A nanobody against a staphylococcal phage tail protein

A helical surface that mixes hydrophobic and charged side chains poses a double problem: a binder must cover the nonpolar patches while leaving each charge either water or a partner. Here the surface belongs to a phage tail protein from Staphylococcaceae, and the binder is a nanobody. All structures and binding effects described, however reasonable, are computed rather than measured.

Target sequence: MAKQTRKITLLINDKEETFFSNFSPAKNIFKAQKLFSRLEAEPEKEMEVIEEILDFIAKDVYNAEFTKDDILEGIDSADFMEELQIQLMLVMTRDVEGLKKQALQAQQ

Starting nanobody: QVKLEESGGGLVQAGGSLRLSCAASGSRLIPPDMGWFRQAPGKEREFVADIRYVDGSTYYADSVKGRFTIYRDNYKNTVYLQMNSLKPEDTAVYYCNAYTLATMKNYWGQGTQVTVSS

Predicted starting complex, target first:
Amino acid sequence: MAKQTRKITLLINDKEETFFSNFSPAKNIFKAQKLFSRLEAEPEKEMEVIEEILDFIAKDVYNAEFTKDDILEGIDSADFMEELQIQLMLVMTRDVEGLKKQALQAQQ
Amino acid sequence: QVKLEESGGGLVQAGGSLRLSCAASGSRLIPPDMGWFRQAPGKEREFVADIRYVDGSTYYADSVKGRFTIYRDNYKNTVYLQMNSLKPEDTAVYYCNAYTLATMKNYWGQGTQVTVSS
Repeated sequence: MAKQTRKITLLINDKEETFFSNFSPAKNIFKAQKLFSRLEAEPEKEMEVIEEILDFIAKDVYNAEFTKDDILEGIDSADFMEELQIQLMLVMTRDVEGLKKQALQAQQ
Repeated sequence: QVKLEESGGGLVQAGGSLRLSCAASGSRLIPPDMGWFRQAPGKEREFVADIRYVDGSTYYADSVKGRFTIYRDNYKNTVYLQMNSLKPEDTAVYYCNAYTLATMKNYWGQGTQVTVSS
């Protein structure tokens, strides 16, 4: 089973720079899940949740290799919300198929 | 809550083709995994095809490899199953499935009937 690589590509000074997150402590899974849940459940607070997601990605996931402003400036606006969701997905699991299988078995 | 609606089922002759569609609604978040299962009368629901959102990778049951293609339309939050070279054995109710990380649960559509006559 191949695990997905946790990475993000940002346009910085007109060049694409790719950053990797090779280690993410388990506590990040819980924070990512809560942020995901709030995006779904709290649409009126979307901007506040986005700010928390940006801080989380920059500081906790990529160890401050870039700032949240680098994210805001380095991703096309049409792709921005999708990229945030992908980053949270990659923090929660690099094996979505495994989680899906477990949930299917529990729902039987 | 994610709501899934299938369409595109029907009656078709052996050797024919159908395209199933599944539109996801009721959630602003993208399901990280969507796919298709099927259930023939008197049998357990079985896996058909799956597509992973993050990298677009796909997986198929051995019985449909080379004949079925799953793909996603990012503009419509819709997943498709192109079914070619259909056989009577493919007759079943086809269910769209989505797994979401916001709830960590699987969601199912109501199903669409596919009937392949000889």

Numbering runs sequentially along each chain, not by an antibody scheme. Substituted residues always belong to the binder, and the residues they contact to the target.

The first variant changes leucine 29 to asparagine, aspartate 50 to serine and tyrosine 53 to alanine. In the CDR1 loop, Leu29 lies against Phe36, Leu39, Glu40 and Gln85; in CDR2, Asp50 pairs with Lys100, while Tyr53 hydrogen-bonds to Glu82 and covers Ile86 and Met89. Predicted affinity falls far below that of the starting design. No reliable binding geometry emerges, plausibly because nonpolar cover and polar partners vanish together.

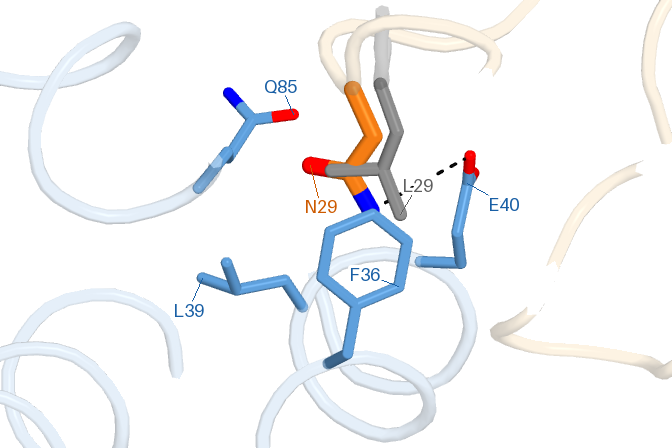
Leucine 29 to asparagine (old side chain gray, new orange) beside target Phe36, Leu39, Glu40 and Gln85 (blue). Only one of the repeated predictions is pictured each time, with dashes for its possible hydrogen bonds; the description keeps to bonds found in a majority of the models.

Arginine 52 to serine, tyrosine 53 to phenylalanine and, in CDR3, tyrosine 99 to leucine alter contacts with Gln4, Glu82 and Leu99, respectively. This variant is predicted to associate far less readily than the starting design. Its placement is uncertain; losing the hydroxyl that bonds to Glu82 may contribute.

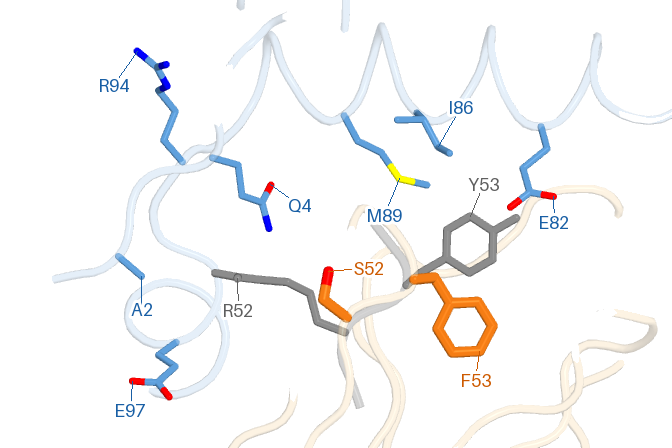
Tyrosine 53 to phenylalanine and arginine 52 to serine, near target Gln4, Glu82 and Ile86.

Isoleucine 30 to proline, tyrosine 59 to proline and leucine 101 to asparagine affect a backbone hydrogen bond to Gln85, a glancing contact with Glu97, and packing against Phe36, Met89 and Met92. Swapping them in leaves a much weaker predicted binder. The complex is poorly defined, perhaps because proline restricts the backbone and cannot donate a hydrogen bond.

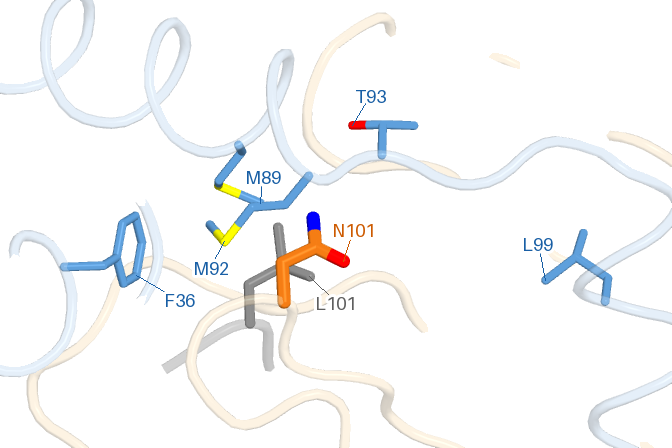
Leucine 101 to asparagine, near target Phe36, Met89 and Met92.

Leucine 29 to proline, tyrosine 53 to lysine and asparagine 97 to lysine replace partners of Phe36, Glu82 and Lys100. The computed loss of affinity is large. No dependable structure results, though a lysine beside the target's Lys100 could be repelled.

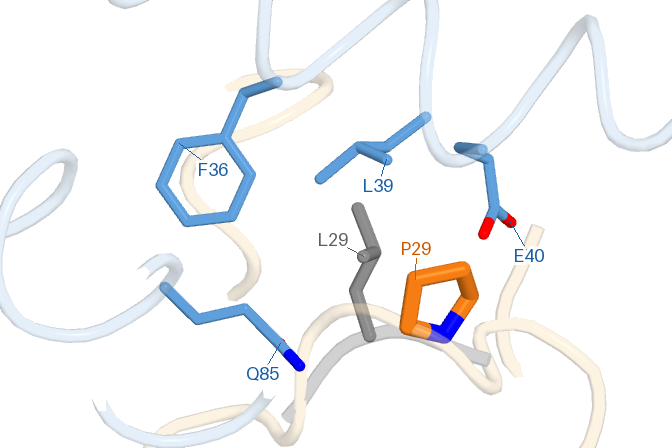
Leucine 29 to proline, superimposed near target Phe36, Leu39 and Glu40.

Arginine 28 to glycine joins tyrosine 53 to arginine, aspartate 55 to asparagine and tyrosine 59 to arginine. Arg28 bonds to Glu46 and the Leu39 backbone; the others meet Glu82, Gln4 and, faintly, Glu97. Modelled association is far poorer. With no settled geometry, a missing salt bridge and a looser CDR1 are only possible causes.

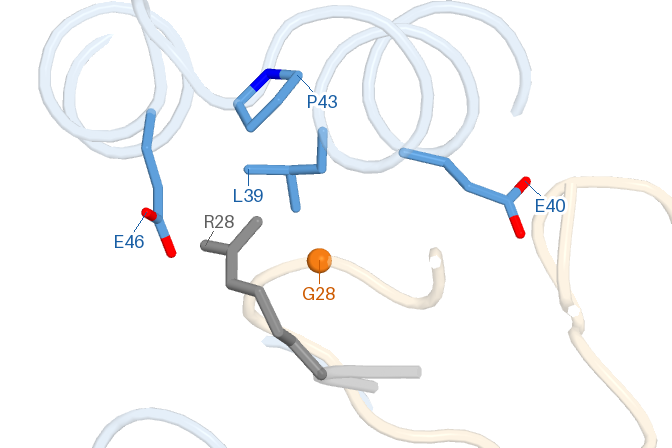
Arginine 28 to glycine, near target Leu39, Glu40 and Glu46.

Serine 27 to aspartate, aspartate 33 to tyrosine, leucine 101 to isoleucine and asparagine 106 to arginine alter a hydrogen bond to Glu40, a salt bridge to Lys100, and contacts with Met92 and Leu104. The exchange is expected to weaken binding. New contacts are uncertain, but aspartate may sit badly beside the acidic Glu40.

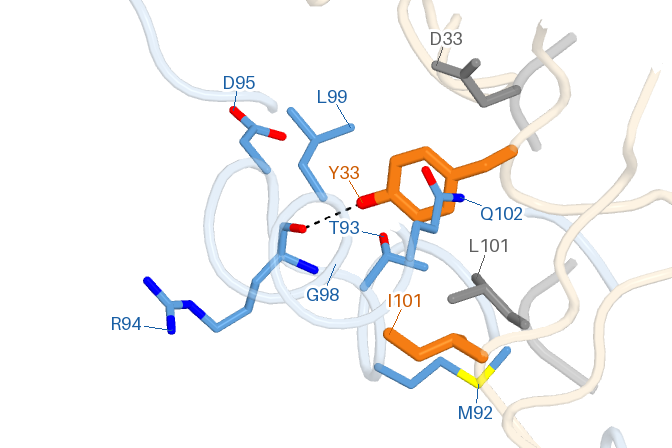
Leucine 101 to isoleucine and aspartate 33 to tyrosine, near target Met92, Thr93 and Leu99.

Leucine 29 to methionine and leucine 101 to asparagine change two partners of Phe36, while aspartate 55 to glutamate and asparagine 106 to threonine change those of Gln4 and Leu104. Predicted affinity is about level, and the starting design stays. The binder shifts: its Met29 and Asn101 still reach Phe36, Glu55 hydrogen-bonds to Gln4 and Thr106 to Gln102, but the salt bridges to Lys100 disappear. Gains and losses seem to cancel.

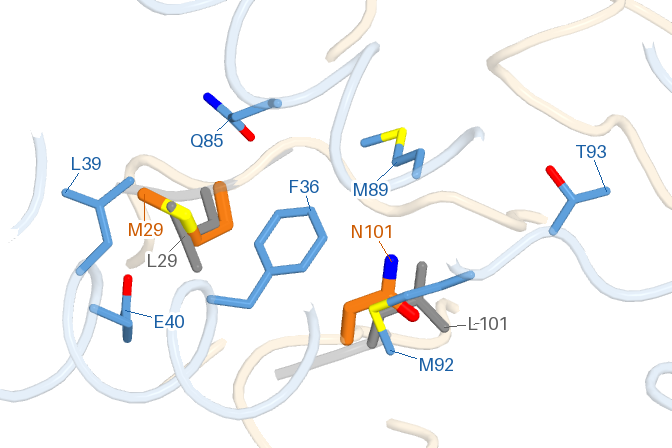
Leucine 29 to methionine and leucine 101 to asparagine, near target Phe36, Leu39 and Met92.

Serine 27 to asparagine, alanine 102 to leucine and asparagine 106 to alanine replace residues hydrogen-bonded to Glu40, Gln33 and the Lys100 backbone. The variant is computed to associate much less readily. It finds no convincing position, possibly because leucine crowds a space suited to alanine.

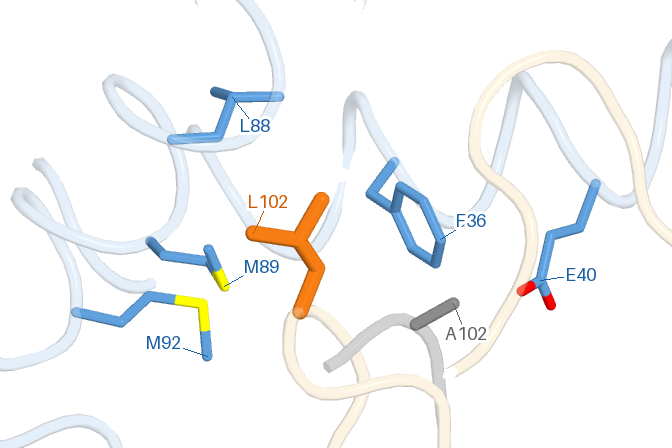
Alanine 102 to leucine, near target Phe36, Glu40 and Met92.

Serine 27 to aspartate, proline 32 to aspartate and asparagine 106 to arginine put charges where neutral residues meet Glu40, Met89 and Leu104. Together they make a weaker predicted binder. The geometry is unresolved, but burying charge against methionine or leucine would be costly.

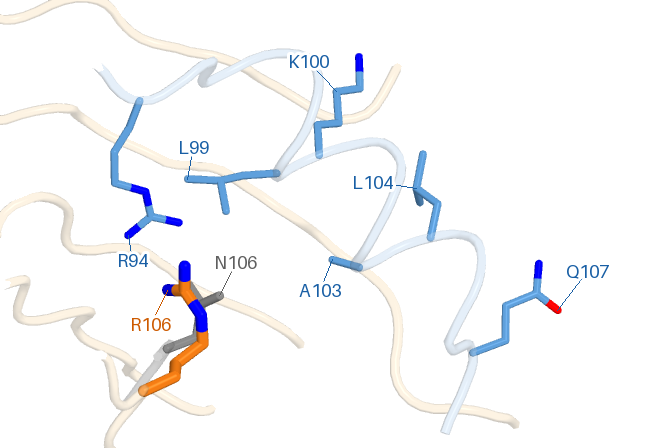
Asparagine 106 to arginine, near target Lys100, Ala103 and Leu104.

Proline 32 to tryptophan, tyrosine 53 to histidine and valine 54 to serine rework the cover over Met89, while tyrosine 99 to glutamate changes a partner of Leu99 and Ala103. Affinity is predicted to fall. The model gives no trustworthy contacts; more polar side chains may suit these hydrophobic patches poorly.

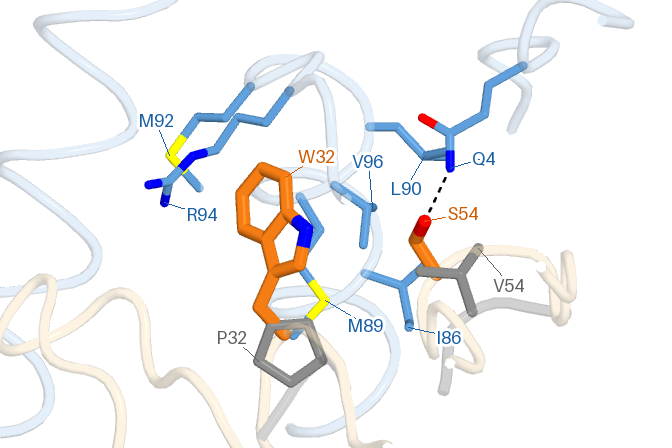
Proline 32 to tryptophan and valine 54 to serine, near target Ile86, Met89 and Val96.

Proline 32 to tyrosine, arginine 52 to threonine, tyrosine 99 to leucine and lysine 105 to glutamate replace residues touching Met89, Gln4, Leu99 and, marginally, Gln107. Predicted association is far less favorable, with no clear arrangement. As in the second variant, the binder gives up both Arg52 and Tyr99, so either may matter.

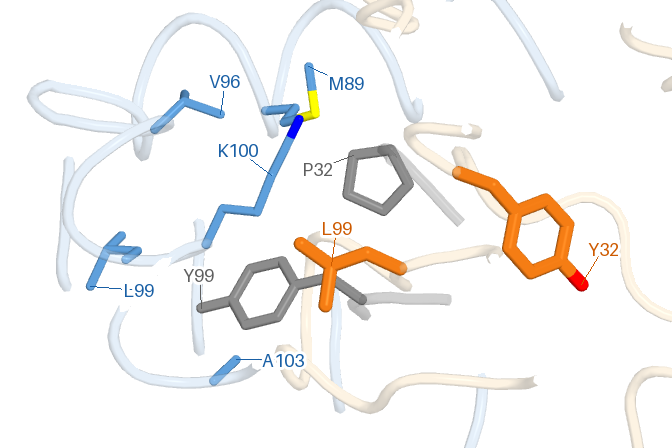
Tyrosine 99 to leucine and proline 32 to tyrosine, near target Met89, Val96 and Leu99.

Serine 27 to aspartate, aspartate 50 to glutamate and methionine 104 to leucine affect the bond to Glu40, a salt bridge to Lys100 and light contacts around Met92. Swapping these in is expected to weaken binding greatly. The structure is doubtful, although repulsion between Asp27 and the target's Glu40 is again a candidate.

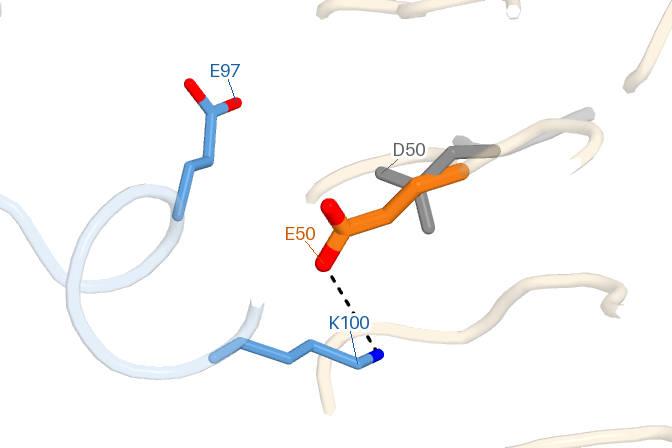
Aspartate 50 to glutamate, near target Glu97 and Lys100.

Proline 32 to tyrosine and valine 54 to isoleucine enlarge two partners of Met89. With them come aspartate 33 to leucine and asparagine 106 to tyrosine, replacing residues bonded to the charge and backbone of Lys100. The predicted gain in affinity is large, and all four substitutions pass into the best design so far.

Tyr32 now covers Val96 and hydrogen-bonds to Glu97, while Ile54 reaches Gln4, Met89 and Leu90. Leu33 rests against Lys100, and Tyr106 spans Lys100, Ala103 and Leu104, with a backbone hydrogen bond to Gln107. The binder's Arg52 pairs with Glu97, though close to the like charge of Lys100. Broader packing appears to outweigh the polar bonds that Lys100 loses, but no single substitution can be credited.

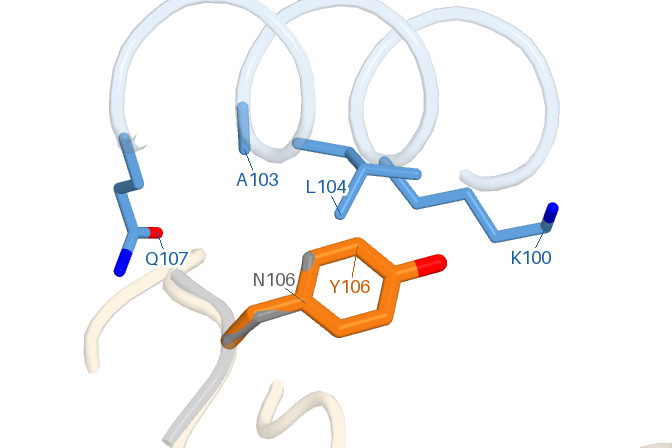
Asparagine 106 to tyrosine, near target Lys100, Ala103, Leu104 and Gln107.

On this background come serine 27 to phenylalanine, methionine 104 to leucine and lysine 105 to glutamine. Ser27 bonds to Glu40, Met104 contacts Gln33, Met92 and Leu99, and Lys105 grazes Gln107. The variant is predicted to associate more readily and becomes the best design so far. Phe27 has no lasting contact, Leu104 keeps only Gln33, and Gln105 remains peripheral, so their contacts do not explain the gain. It may be indirect: the binder's Arg28 now engages Glu40, and its Tyr32 bonds to Thr93 instead of Glu97.

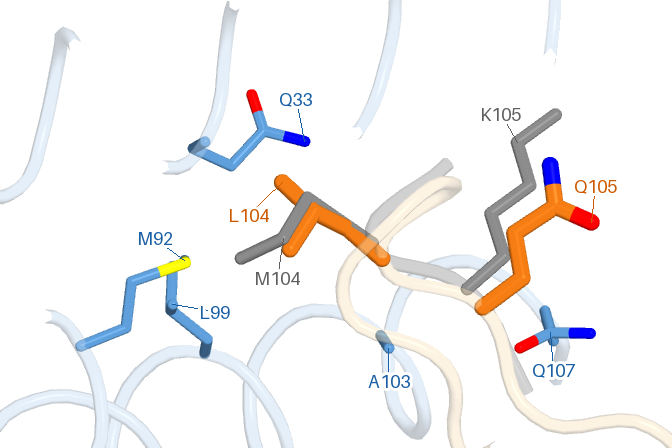
Methionine 104 to leucine and lysine 105 to glutamine, near target Gln33, Met92 and Gln107.

Isoleucine 30 to threonine, aspartate 55 to serine, tyrosine 99 to histidine and tyrosine 106 to isoleucine alter packing against Met89, Gln4, Val96 and Leu104, among others. The exchange leaves a far weaker predicted binder. It cannot be placed reliably, perhaps because smaller side chains cover too little of the helices.

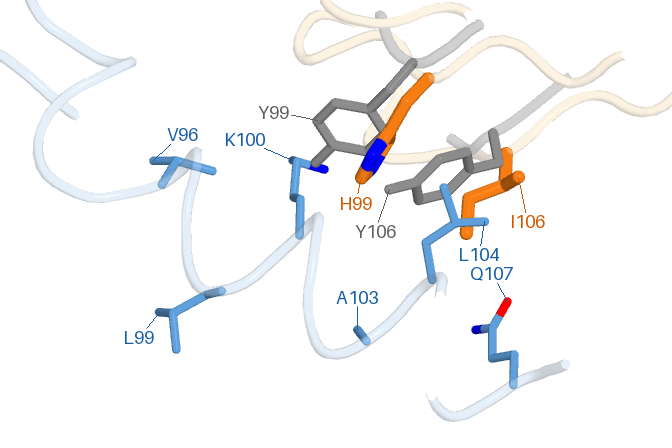
Tyrosine 99 to histidine and tyrosine 106 to isoleucine, near target Val96, Lys100 and Leu104.

Arginine 52 to tyrosine and tyrosine 53 to tryptophan replace partners of Glu97 and Glu82; tyrosine 99 to serine and leucine 101 to lysine replace cover over Phe36, Met92, Val96 and Leu99. Computed affinity drops steeply. In a shifted complex, Tyr52 meets Lys100, Trp53 only brushes the target, and Ser99 and Lys101 hold no stable contacts. Uncovering the hydrophobic center probably contributes.

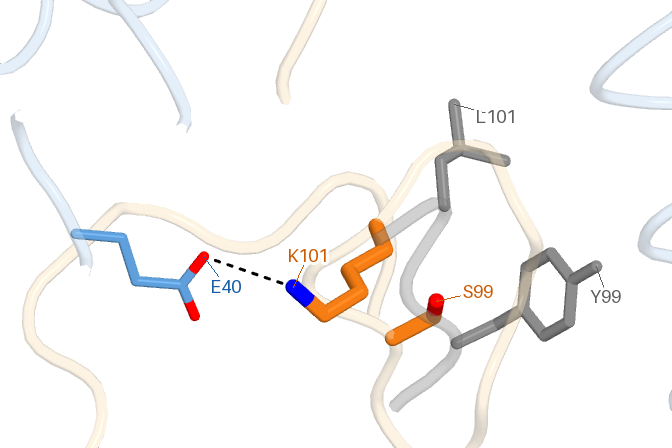
Leucine 101 to lysine and tyrosine 99 to serine, superimposed near target Glu40.

Leucine 29 to phenylalanine and leucine 101 to isoleucine reshape the partners of Phe36, while tyrosine 106 to leucine changes the residue over Lys100 and Leu104. The variant is predicted to associate far less readily than the best design so far. Most packing survives, but Ile101 lacks the backbone bond to Gln33, Leu106 leaves Lys100, and the binder's bonds to Glu40 and Thr93 disappear. Shape apparently matters even when hydrophobicity is preserved.

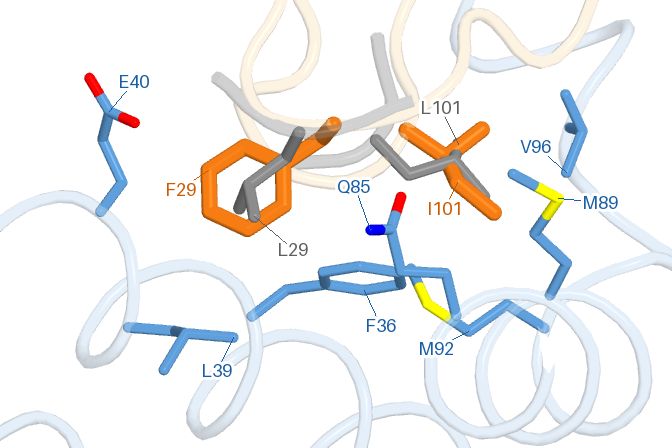
Leucine 101 to isoleucine and leucine 29 to phenylalanine, near target Phe36, Leu39 and Met92.

Leucine 33 to aspartate and tyrosine 106 to asparagine restore the original neighbors of Lys100, while leucine 104 to glycine removes a side chain touching Gln33. These swaps are expected to weaken binding sharply. No firm geometry emerges; reduced packing around Lys100 or a more flexible CDR3 could be responsible.

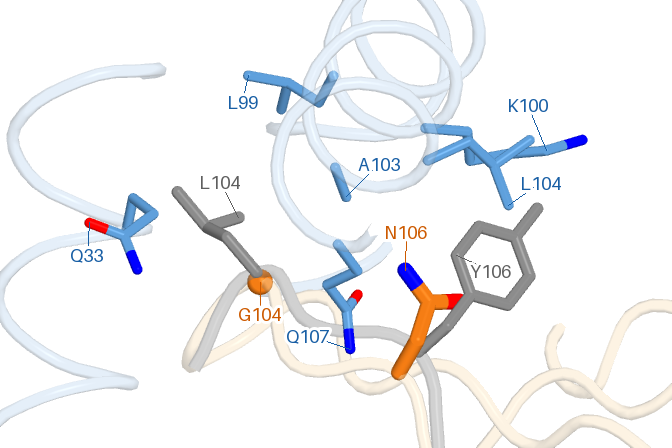
Tyrosine 106 to asparagine and leucine 104 to glycine, superimposed near target Gln33, Lys100 and Leu104.

Arginine 28 to leucine, leucine 29 to asparagine, leucine 101 to histidine and leucine 104 to tyrosine alter bonds to the Leu39 and Glu40 backbone and packing against Phe36 and Gln33. The predicted affinity loss is large. The interface is ill defined, plausibly because the arginine's bonds go while both leucines at Phe36 turn polar.

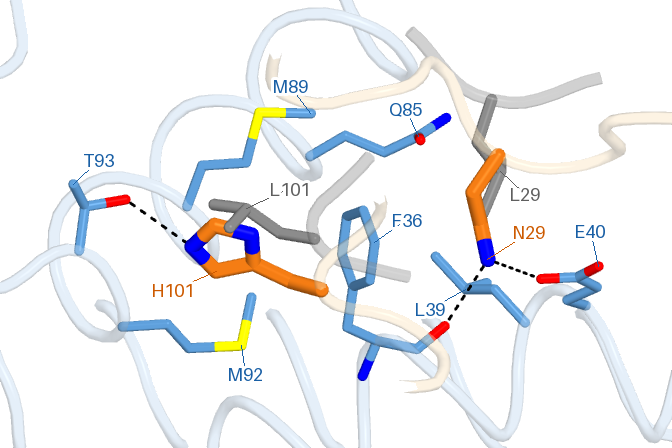
Leucine 101 to histidine and leucine 29 to asparagine, near target Phe36, Leu39 and Met89.

The best design overall carries Phe27, Tyr32, Leu33, Ile54, Leu104, Gln105 and Tyr106. Its interface is confidently modelled, and it is predicted to bind far better than the start.

Final sequence: QVKLEESGGGLVQAGGSLRLSCAASGFRLIPYLMGWFRQAPGKEREFVADIRYIDGSTYYADSVKGRFTIYRDNYKNTVYLQMNSLKPEDTAVYYCNAYTLATLQYYWGQGTQVTVSS

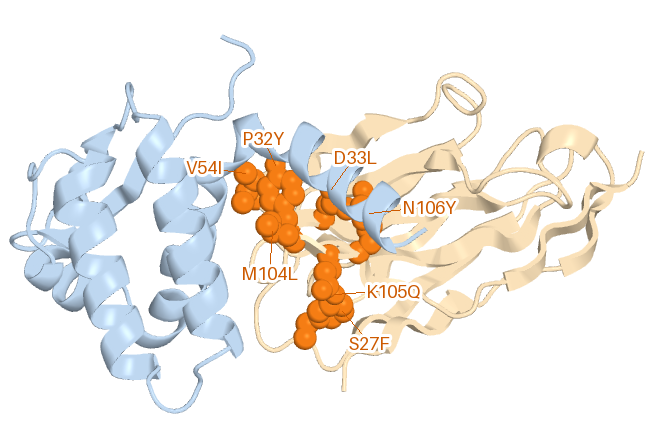
The final complex, with the target pale blue, the binder pale orange and substituted side chains as orange spheres.

The predictions favor closely fitted nonpolar cover. The binder's Leu29 and Leu101 meet the target's Phe36, its Ile30 and Ile54 cover Met89, and its Tyr32 and Tyr99 cover Val96. Binder Leu33 and Tyr106 lie against Lys100, while framework Phe37 and Trp108 meet the target's Leu104. Polar partners complete the fit: binder Arg28 for the Leu39 and Glu40 backbone, Tyr53 for Glu82, Arg52 for Glu97, and Asp50, whose salt bridge to Lys100 is present again in the final model.

The predictions disfavor variants that put aspartate at binder position 27, put proline at 29 or 30, or replace Tyr53 or Tyr99. Polar residues at 29 and 101 are risky, although Asn101 is tolerated in one shifted complex, and even hydrophobic replacements there are not assuredly safe. Because every variant combines substitutions, these preferences are inferences from groups of changes.